# Reshaping a minibinder for a nucleotide kinase

The target is a nucleotide kinase from Methanospirillum.

Target sequence: MVNSMSNWKPPRFIITGEQGEGKTTLLLKILAELTNQGIRMQGIAAPGYFSDGIRSGFDILNVHSGRTVELCSAIPTANSTQYGRYYFRSEGLTFGKEILSQVPLPGQVDLLVIDEVGRFEIAGKVWGESIDHIMQTPRPPMIWTVRRSFVDAVTKRWPVQRQRIIDVGSENYDDFIDDMMNEIRLYRSETFHR

Starting binder sequence: MSEEERREELRRKLEAAYEEGKRRLEAAPDDELDEAFEAFLQSISRIAKETSEELRPLYIRLKDKFADELERLIEERRRRSR

Folding the sequences together gives this model.
Amino acid sequence: MVNSMSNWKPPRFIITGEQGEGKTTLLLKILAELTNQGIRMQGIAAPGYFSDGIRSGFDILNVHSGRTVELCSAIPTANSTQYGRYYFRSEGLTFGKEILSQVPLPGQVDLLVIDEVGRFEIAGKVWGESIDHIMQTPRPPMIWTVRRSFVDAVTKRWPVQRQRIIDVGSENYDDFIDDMMNEIRLYRSETFHR
Amino acid sequence: MSEEERREELRRKLEAAYEEGKRRLEAAPDDELDEAFEAFLQSISRIAKETSEELRPLYIRLKDKFADELERLIEERRRRSR
């Protein structure tokens, strides 16, 4: 069998920034633009939820279906595990892990989405084992969100041949989207002959 | 106890947890900074379980403020050690 681009590997795109600077908000804007262009995606996002103007926890969102369940709370809850200053519900962890375990079939999935990857995943907690599996199997291009302070550690933990990073404070992300579209087109070209 | 007295008591408990966490971080070797921070997280978890529902917004605001400051101190110390 002849591969049309034998040295090409799917890249990883990273949105970086500090907590509360809008990484998830920018991610969802980018995903909406990609969806409008017919890009099919699989994965998770973790938007914050607020009560009385105070971030009270995070939800977990299936980026394909739009389904949402609670991931974690800022206060202790039943059937939860503490990771940092949040209490993760077992149902939310199961929901996210099941999404991340789905095989991203060529012709059905163009982009994998993981929001957020940080110190707990580096240590094998939360999404860590799910990401290990993803990195060991064939996959499309990916987009992750990562705090600035963890980008180097994440890159060492899960190396890729090609990576592009944009800071959440960037005034213009059009070139970033163009790069993603170009890589997705190459991915589709590589997988249509199979 | 009045609402204002309960709020002040919560503030004092969280400030005490912060000051103890800061003291532990200052005393900890570089390879035990995460362990010292976990002790703070355990302290605020206990306070959360004792905090009434109407005081939870104040609890969340203060514990986030103190956790942010302790994380900043950890990052500064790690940056200087490079």

All structures and outcomes here come from computed predictions rather than measurements.

1. A67E puts an acid on the binder's third helix, where alanine rests against target R85. The predicted effect on affinity is highly detrimental. No reliable binding position emerges, so the starting sequence remains the working design. Glutamate could pair with arginine, but this spot may have too little room for it.

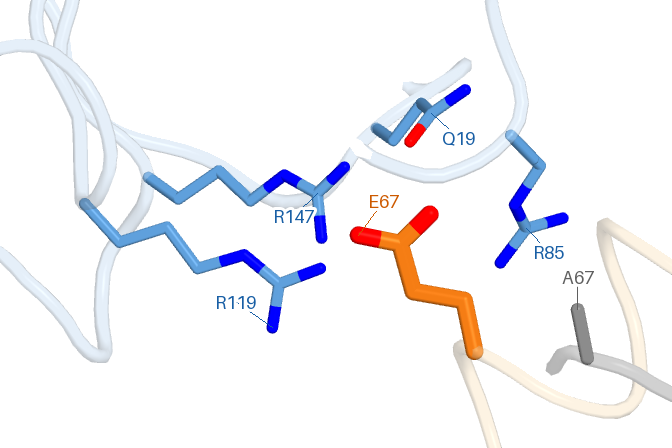
A67E laid onto the earlier design's pose, with the old side chain gray, the new one orange, and target Q19, R85, R119 and R147 blue. Dashes in these pictures mark polar contacts in a single prediction; the description keeps to bonds found in a majority of the models.

2. K63V replaces a binder lysine that hydrogen-bonds to the backbone of target R85. This form is predicted to grip the target about as tightly, and is not kept. Valine sits against R85, while binder L41 loses touch with R85 and binder K49 with target P76. The new packing may offset the losses.

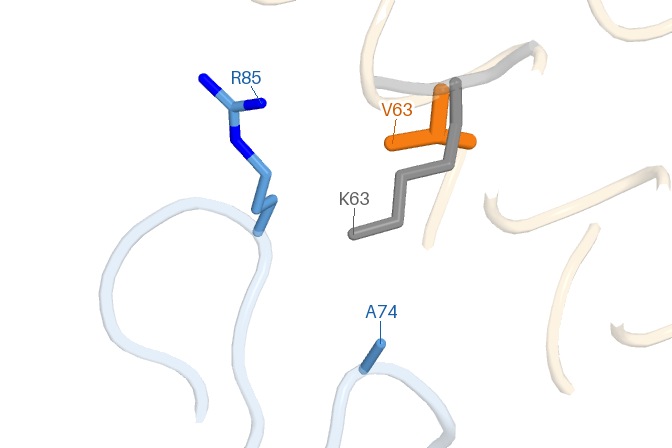
K63V beside target A74 and R85.

3. K49L changes a lysine on the binder's second helix that leans on target P76. With this substitution, predicted affinity slips. Leucine still meets P76, and binder S45 gains a hydrogen bond to target Q82, so the contacts do not explain the decline. Lysine stays.

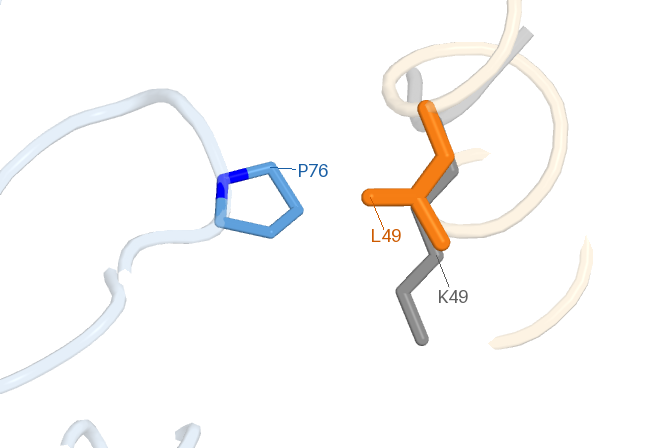
K49L beside target P76.

4. L41W+R61Q+D64N alters three binder residues. L41 lies against target G84 and R85, R61 grazes target I54, and D64 holds R85 through a salt bridge and a backbone hydrogen bond. Next to the working design, this mutant is predicted to bind far worse, and it finds no dependable placement. Added bulk or the missing charge could be responsible, but their effects cannot be separated.

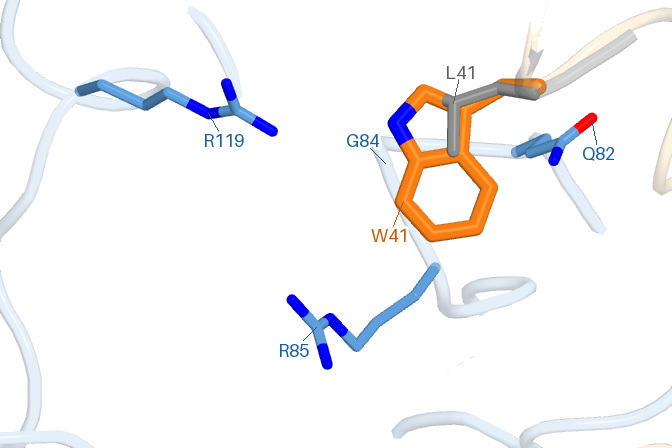
L41W with target Q82, G84, R85 and R119.

5. D64E lengthens the binder aspartate that makes those two bonds to target R85. Binding is expected to decrease sharply relative to the working design. The salt bridge survives, but the backbone hydrogen bond goes and the binder shifts. Binder L41 parts from R85, and binder E71 loses its salt bridge to target R147. Keeping the charge is apparently not enough when the surrounding contacts are disturbed.

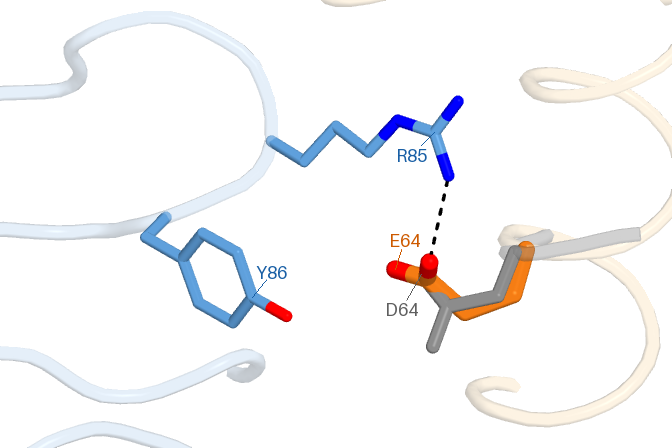
D64E beside target R85 and Y86.

6. F37Y+D68G+E75A changes binder D68, which forms a salt bridge with target R85, along with F37 and E75, which brush target R119 and S149 respectively. The combination greatly weakens predicted binding and is dropped. No convincing complex forms. Losing an acid beside R85 and putting flexible glycine in a helix are plausible causes, though neither is tested alone.

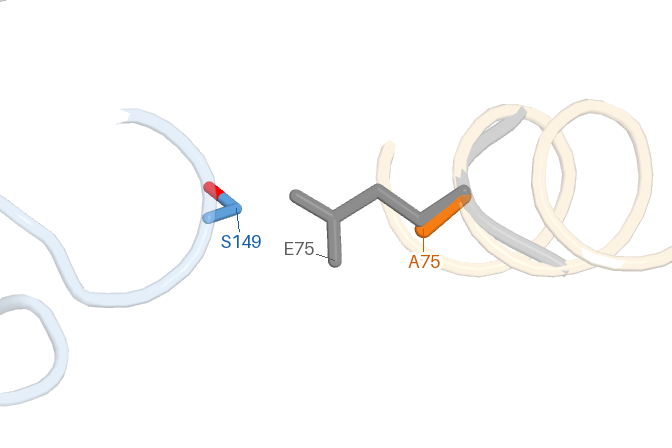
E75A laid onto the earlier design's pose, near target S149.

7. L41E puts a charge where the binder's leucine meets target G84 and R85. The expected effect on affinity is detrimental, so leucine stays. Glutamate keeps the G84 contact and forms a salt bridge with target R119, while binder I44 reaches R85 and binder S45 bonds to target Q82. However, binder K63 and D64 lose their hydrogen bonds with R85, and K63's positive charge ends up near that arginine. This disruption probably outweighs the gains.

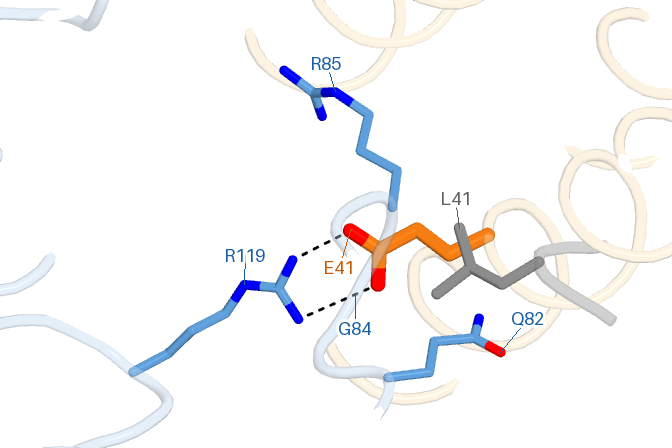
L41E with target Q82, G84, R85 and R119.

8. F37Y, this time alone, adds a hydroxyl to the binder ring that skims target R119. This form is predicted to grip the target more tightly, and becomes the working design. Tyrosine makes only glancing contact with target R85, which leaves the gain unexplained. It does suggest that mutant 6 suffers from one or both of its other substitutions.

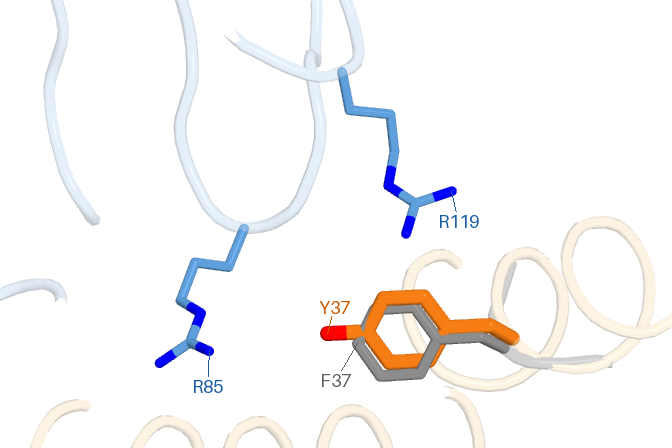
F37Y near target R85 and R119.

9. D34R+K63M+D64N replaces binder D34, which just reaches target R119, and two binder residues bonded to target R85. Where these substitutions are made, modelled affinity falls steeply, and none is kept. The binder docks differently: its R34 meets target T35 and the backbone of V63, its M63 grazes target G66 and T68, and its N64 contacts target R67 and the T68 backbone. Removing two partners of R85 may help unseat it, though D34R could also contribute.

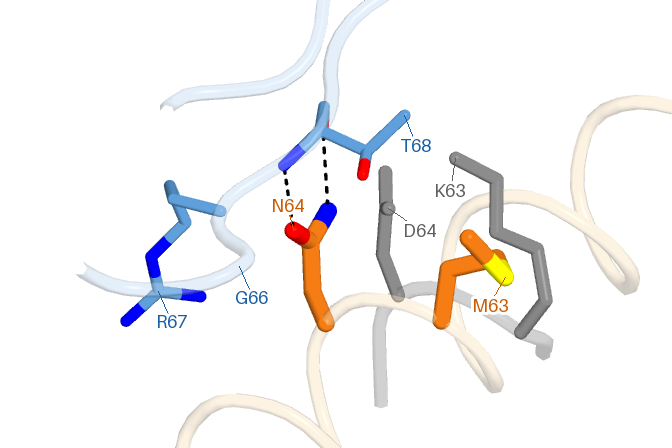
D64N and K63M near target G66, R67 and T68, with the old binder laid onto the new pose.

10. L41W+R56L+K63A changes the binder's leucine beside target G84 and R85, its arginine against target I75, and its lysine bonded to the R85 backbone. Next to the working design, this mutant is expected to bind much worse. Tryptophan keeps both neighbors and adds a backbone hydrogen bond to target Q82, and L56 still touches I75. But A63 has no lasting contact, and binder Y59 and A67 let go of I75 and R85 respectively. The third helix seems to sit less snugly, with no single substitution clearly to blame.

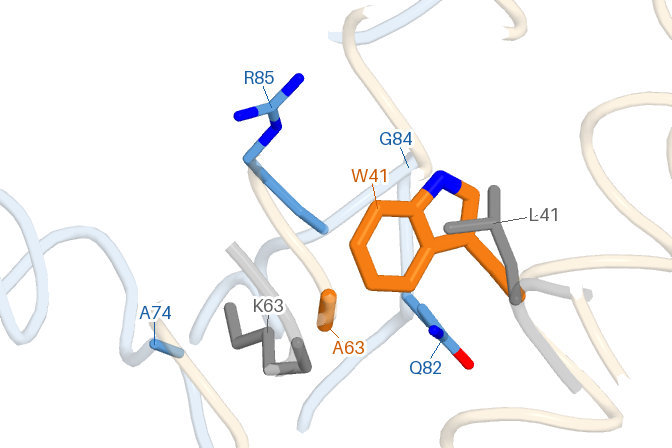
L41W and K63A with target A74, Q82, G84 and R85.

11. Q42K+E50D+D64Q changes two binder residues with no regular target contact, plus the aspartate paired with target R85. Binding is expected to stay roughly level, and the working design is unchanged. Glutamine gives up the salt bridge but keeps the backbone hydrogen bond, adds hydrogen bonds to target R85, Y86 and the R55 backbone, and touches target I54. Binder K63 settles against R85 as binder I60 leaves I54. The wider network may make up for the missing charge.

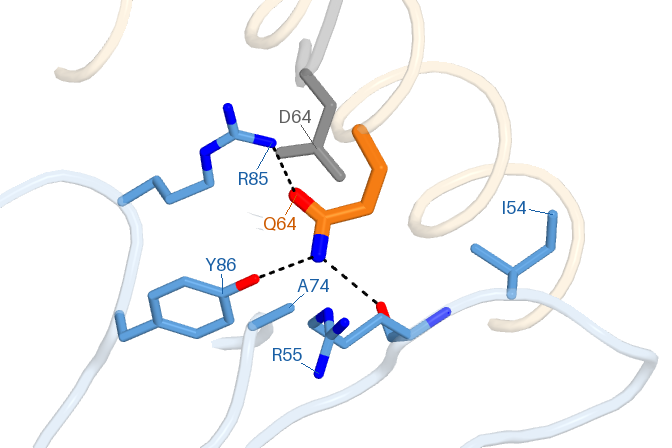
D64Q among target I54, R55, A74, R85 and Y86.

12. L41N+S45D+R78D replaces binder L41, next to target G84 and R85; binder S45, hydrogen-bonded to target Y87; and binder R78, which has no consistent partner. The combination strengthens predicted binding, and all three substitutions join the working design. N41 stays against G84 and makes a backbone hydrogen bond to target Q82, while D45 both bonds to and rests on Y87. Binder I44 and K63 also close in on R85. Compact polar side chains may suit this patch, but the credit belongs to the set.

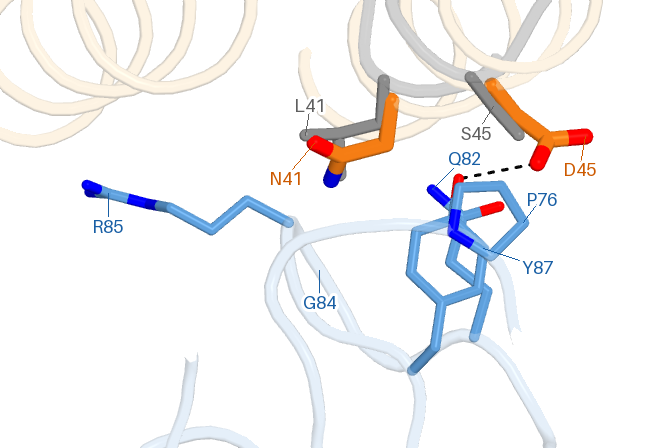
L41N and S45D with target P76, Q82, G84, R85 and Y87.

13. A67V+D68E+E71A alters three binder residues around target R85. A67 touches it, both acids form salt bridges with it, and E71 also pairs with target R147. The computed effect on affinity is strongly detrimental, so the set is discarded. The binder takes up another position, with V67 against target A153, A71 against target A123, and E68 lacking a stable partner. The original cluster probably helps fix the binder's orientation.

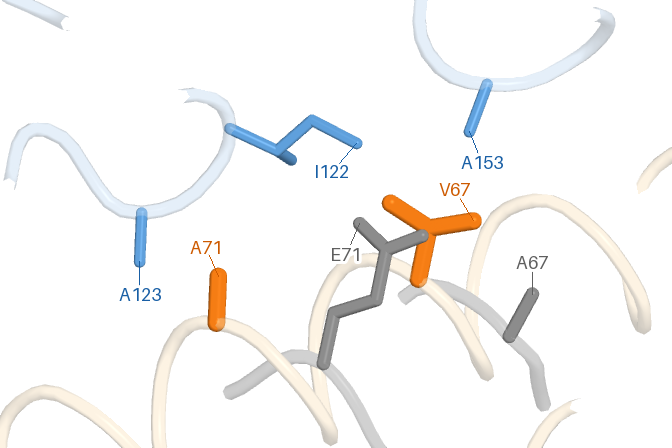
E71A and A67V near target I122, A123 and A153, with the old binder laid onto the new pose.

14. G21A+E32Q+R56Q changes the binder's arginine against target I75, plus a first-helix glycine and a loop glutamate that make no sustained target contact. This form is predicted to hold the target more tightly, and becomes the working design. Q56 still lies on I75 and the other two remain unengaged, so the contacts offer no explanation. Alanine might steady the helix, but that effect is not isolated.

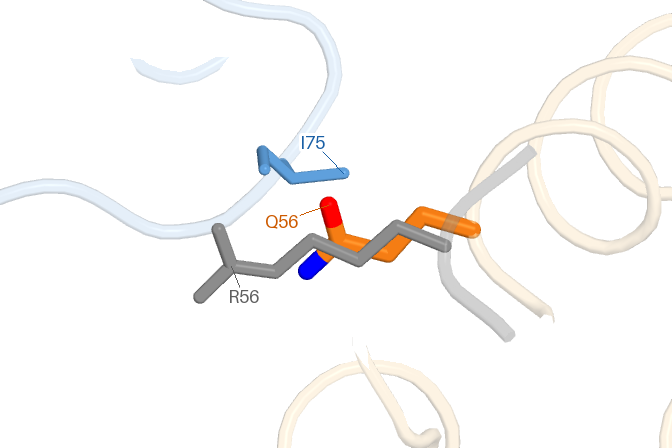
R56Q beside target I75.

15. Y37K replaces the binder's tyrosine, which in the current working design lies against target G84 and R119. With lysine here, predicted affinity drops sharply, and tyrosine stays. The mutant has no well-defined bound arrangement. Losing the ring's flat surface and bringing positive charge near an arginine may both hurt.

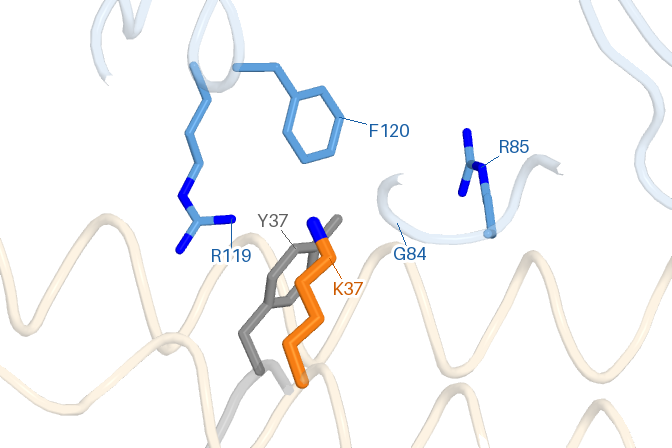
Y37K with target G84, R85, R119 and F120.

The best design is mutant 14, which carries G21A+E32Q+F37Y+L41N+S45D+R56Q+R78D. It is predicted to bind far better than the start, with a confidently modelled interface.

Final binder sequence: MSEEERREELRRKLEAAYEEAKRRLEAAPDDQLDEAYEAFNQSIDRIAKETSEELQPLYIRLKDKFADELERLIEERDRRSR

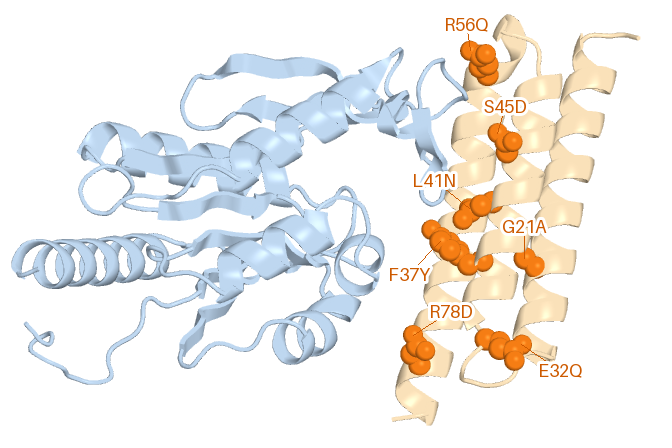
The final complex, with the target pale blue, the binder pale orange, and side chains that differ from the start as orange spheres.

The predictions favor a binder that surrounds target R85. Binder D64, D68 and E71 supply salt bridges, while I44, K63 and a small A67 enclose the arginine. There is some latitude, since valine at 63 and a combination containing glutamine at 64 both come out about even. Further along, binder E71 and E75 pair with target R147, E75 bonds to target S149, and binder R82 pairs with target D152.

On the binder's second helix, the favored pattern is tyrosine at 37, lysine over leucine at 49, and compact polar residues at 41 and 45, though those two are tested only as part of a set. Nonpolar contacts complete the fit: binder A48 and K49 cover target P76, and binder Q56, Y59 and I60 gather around target I75.

The predictions argue against lysine at binder position 37, glutamate at 41, 64 or 67, and changing several of R85's partners at once. Even beside an arginine, an acid seems to help only when it fits without disturbing its neighbors.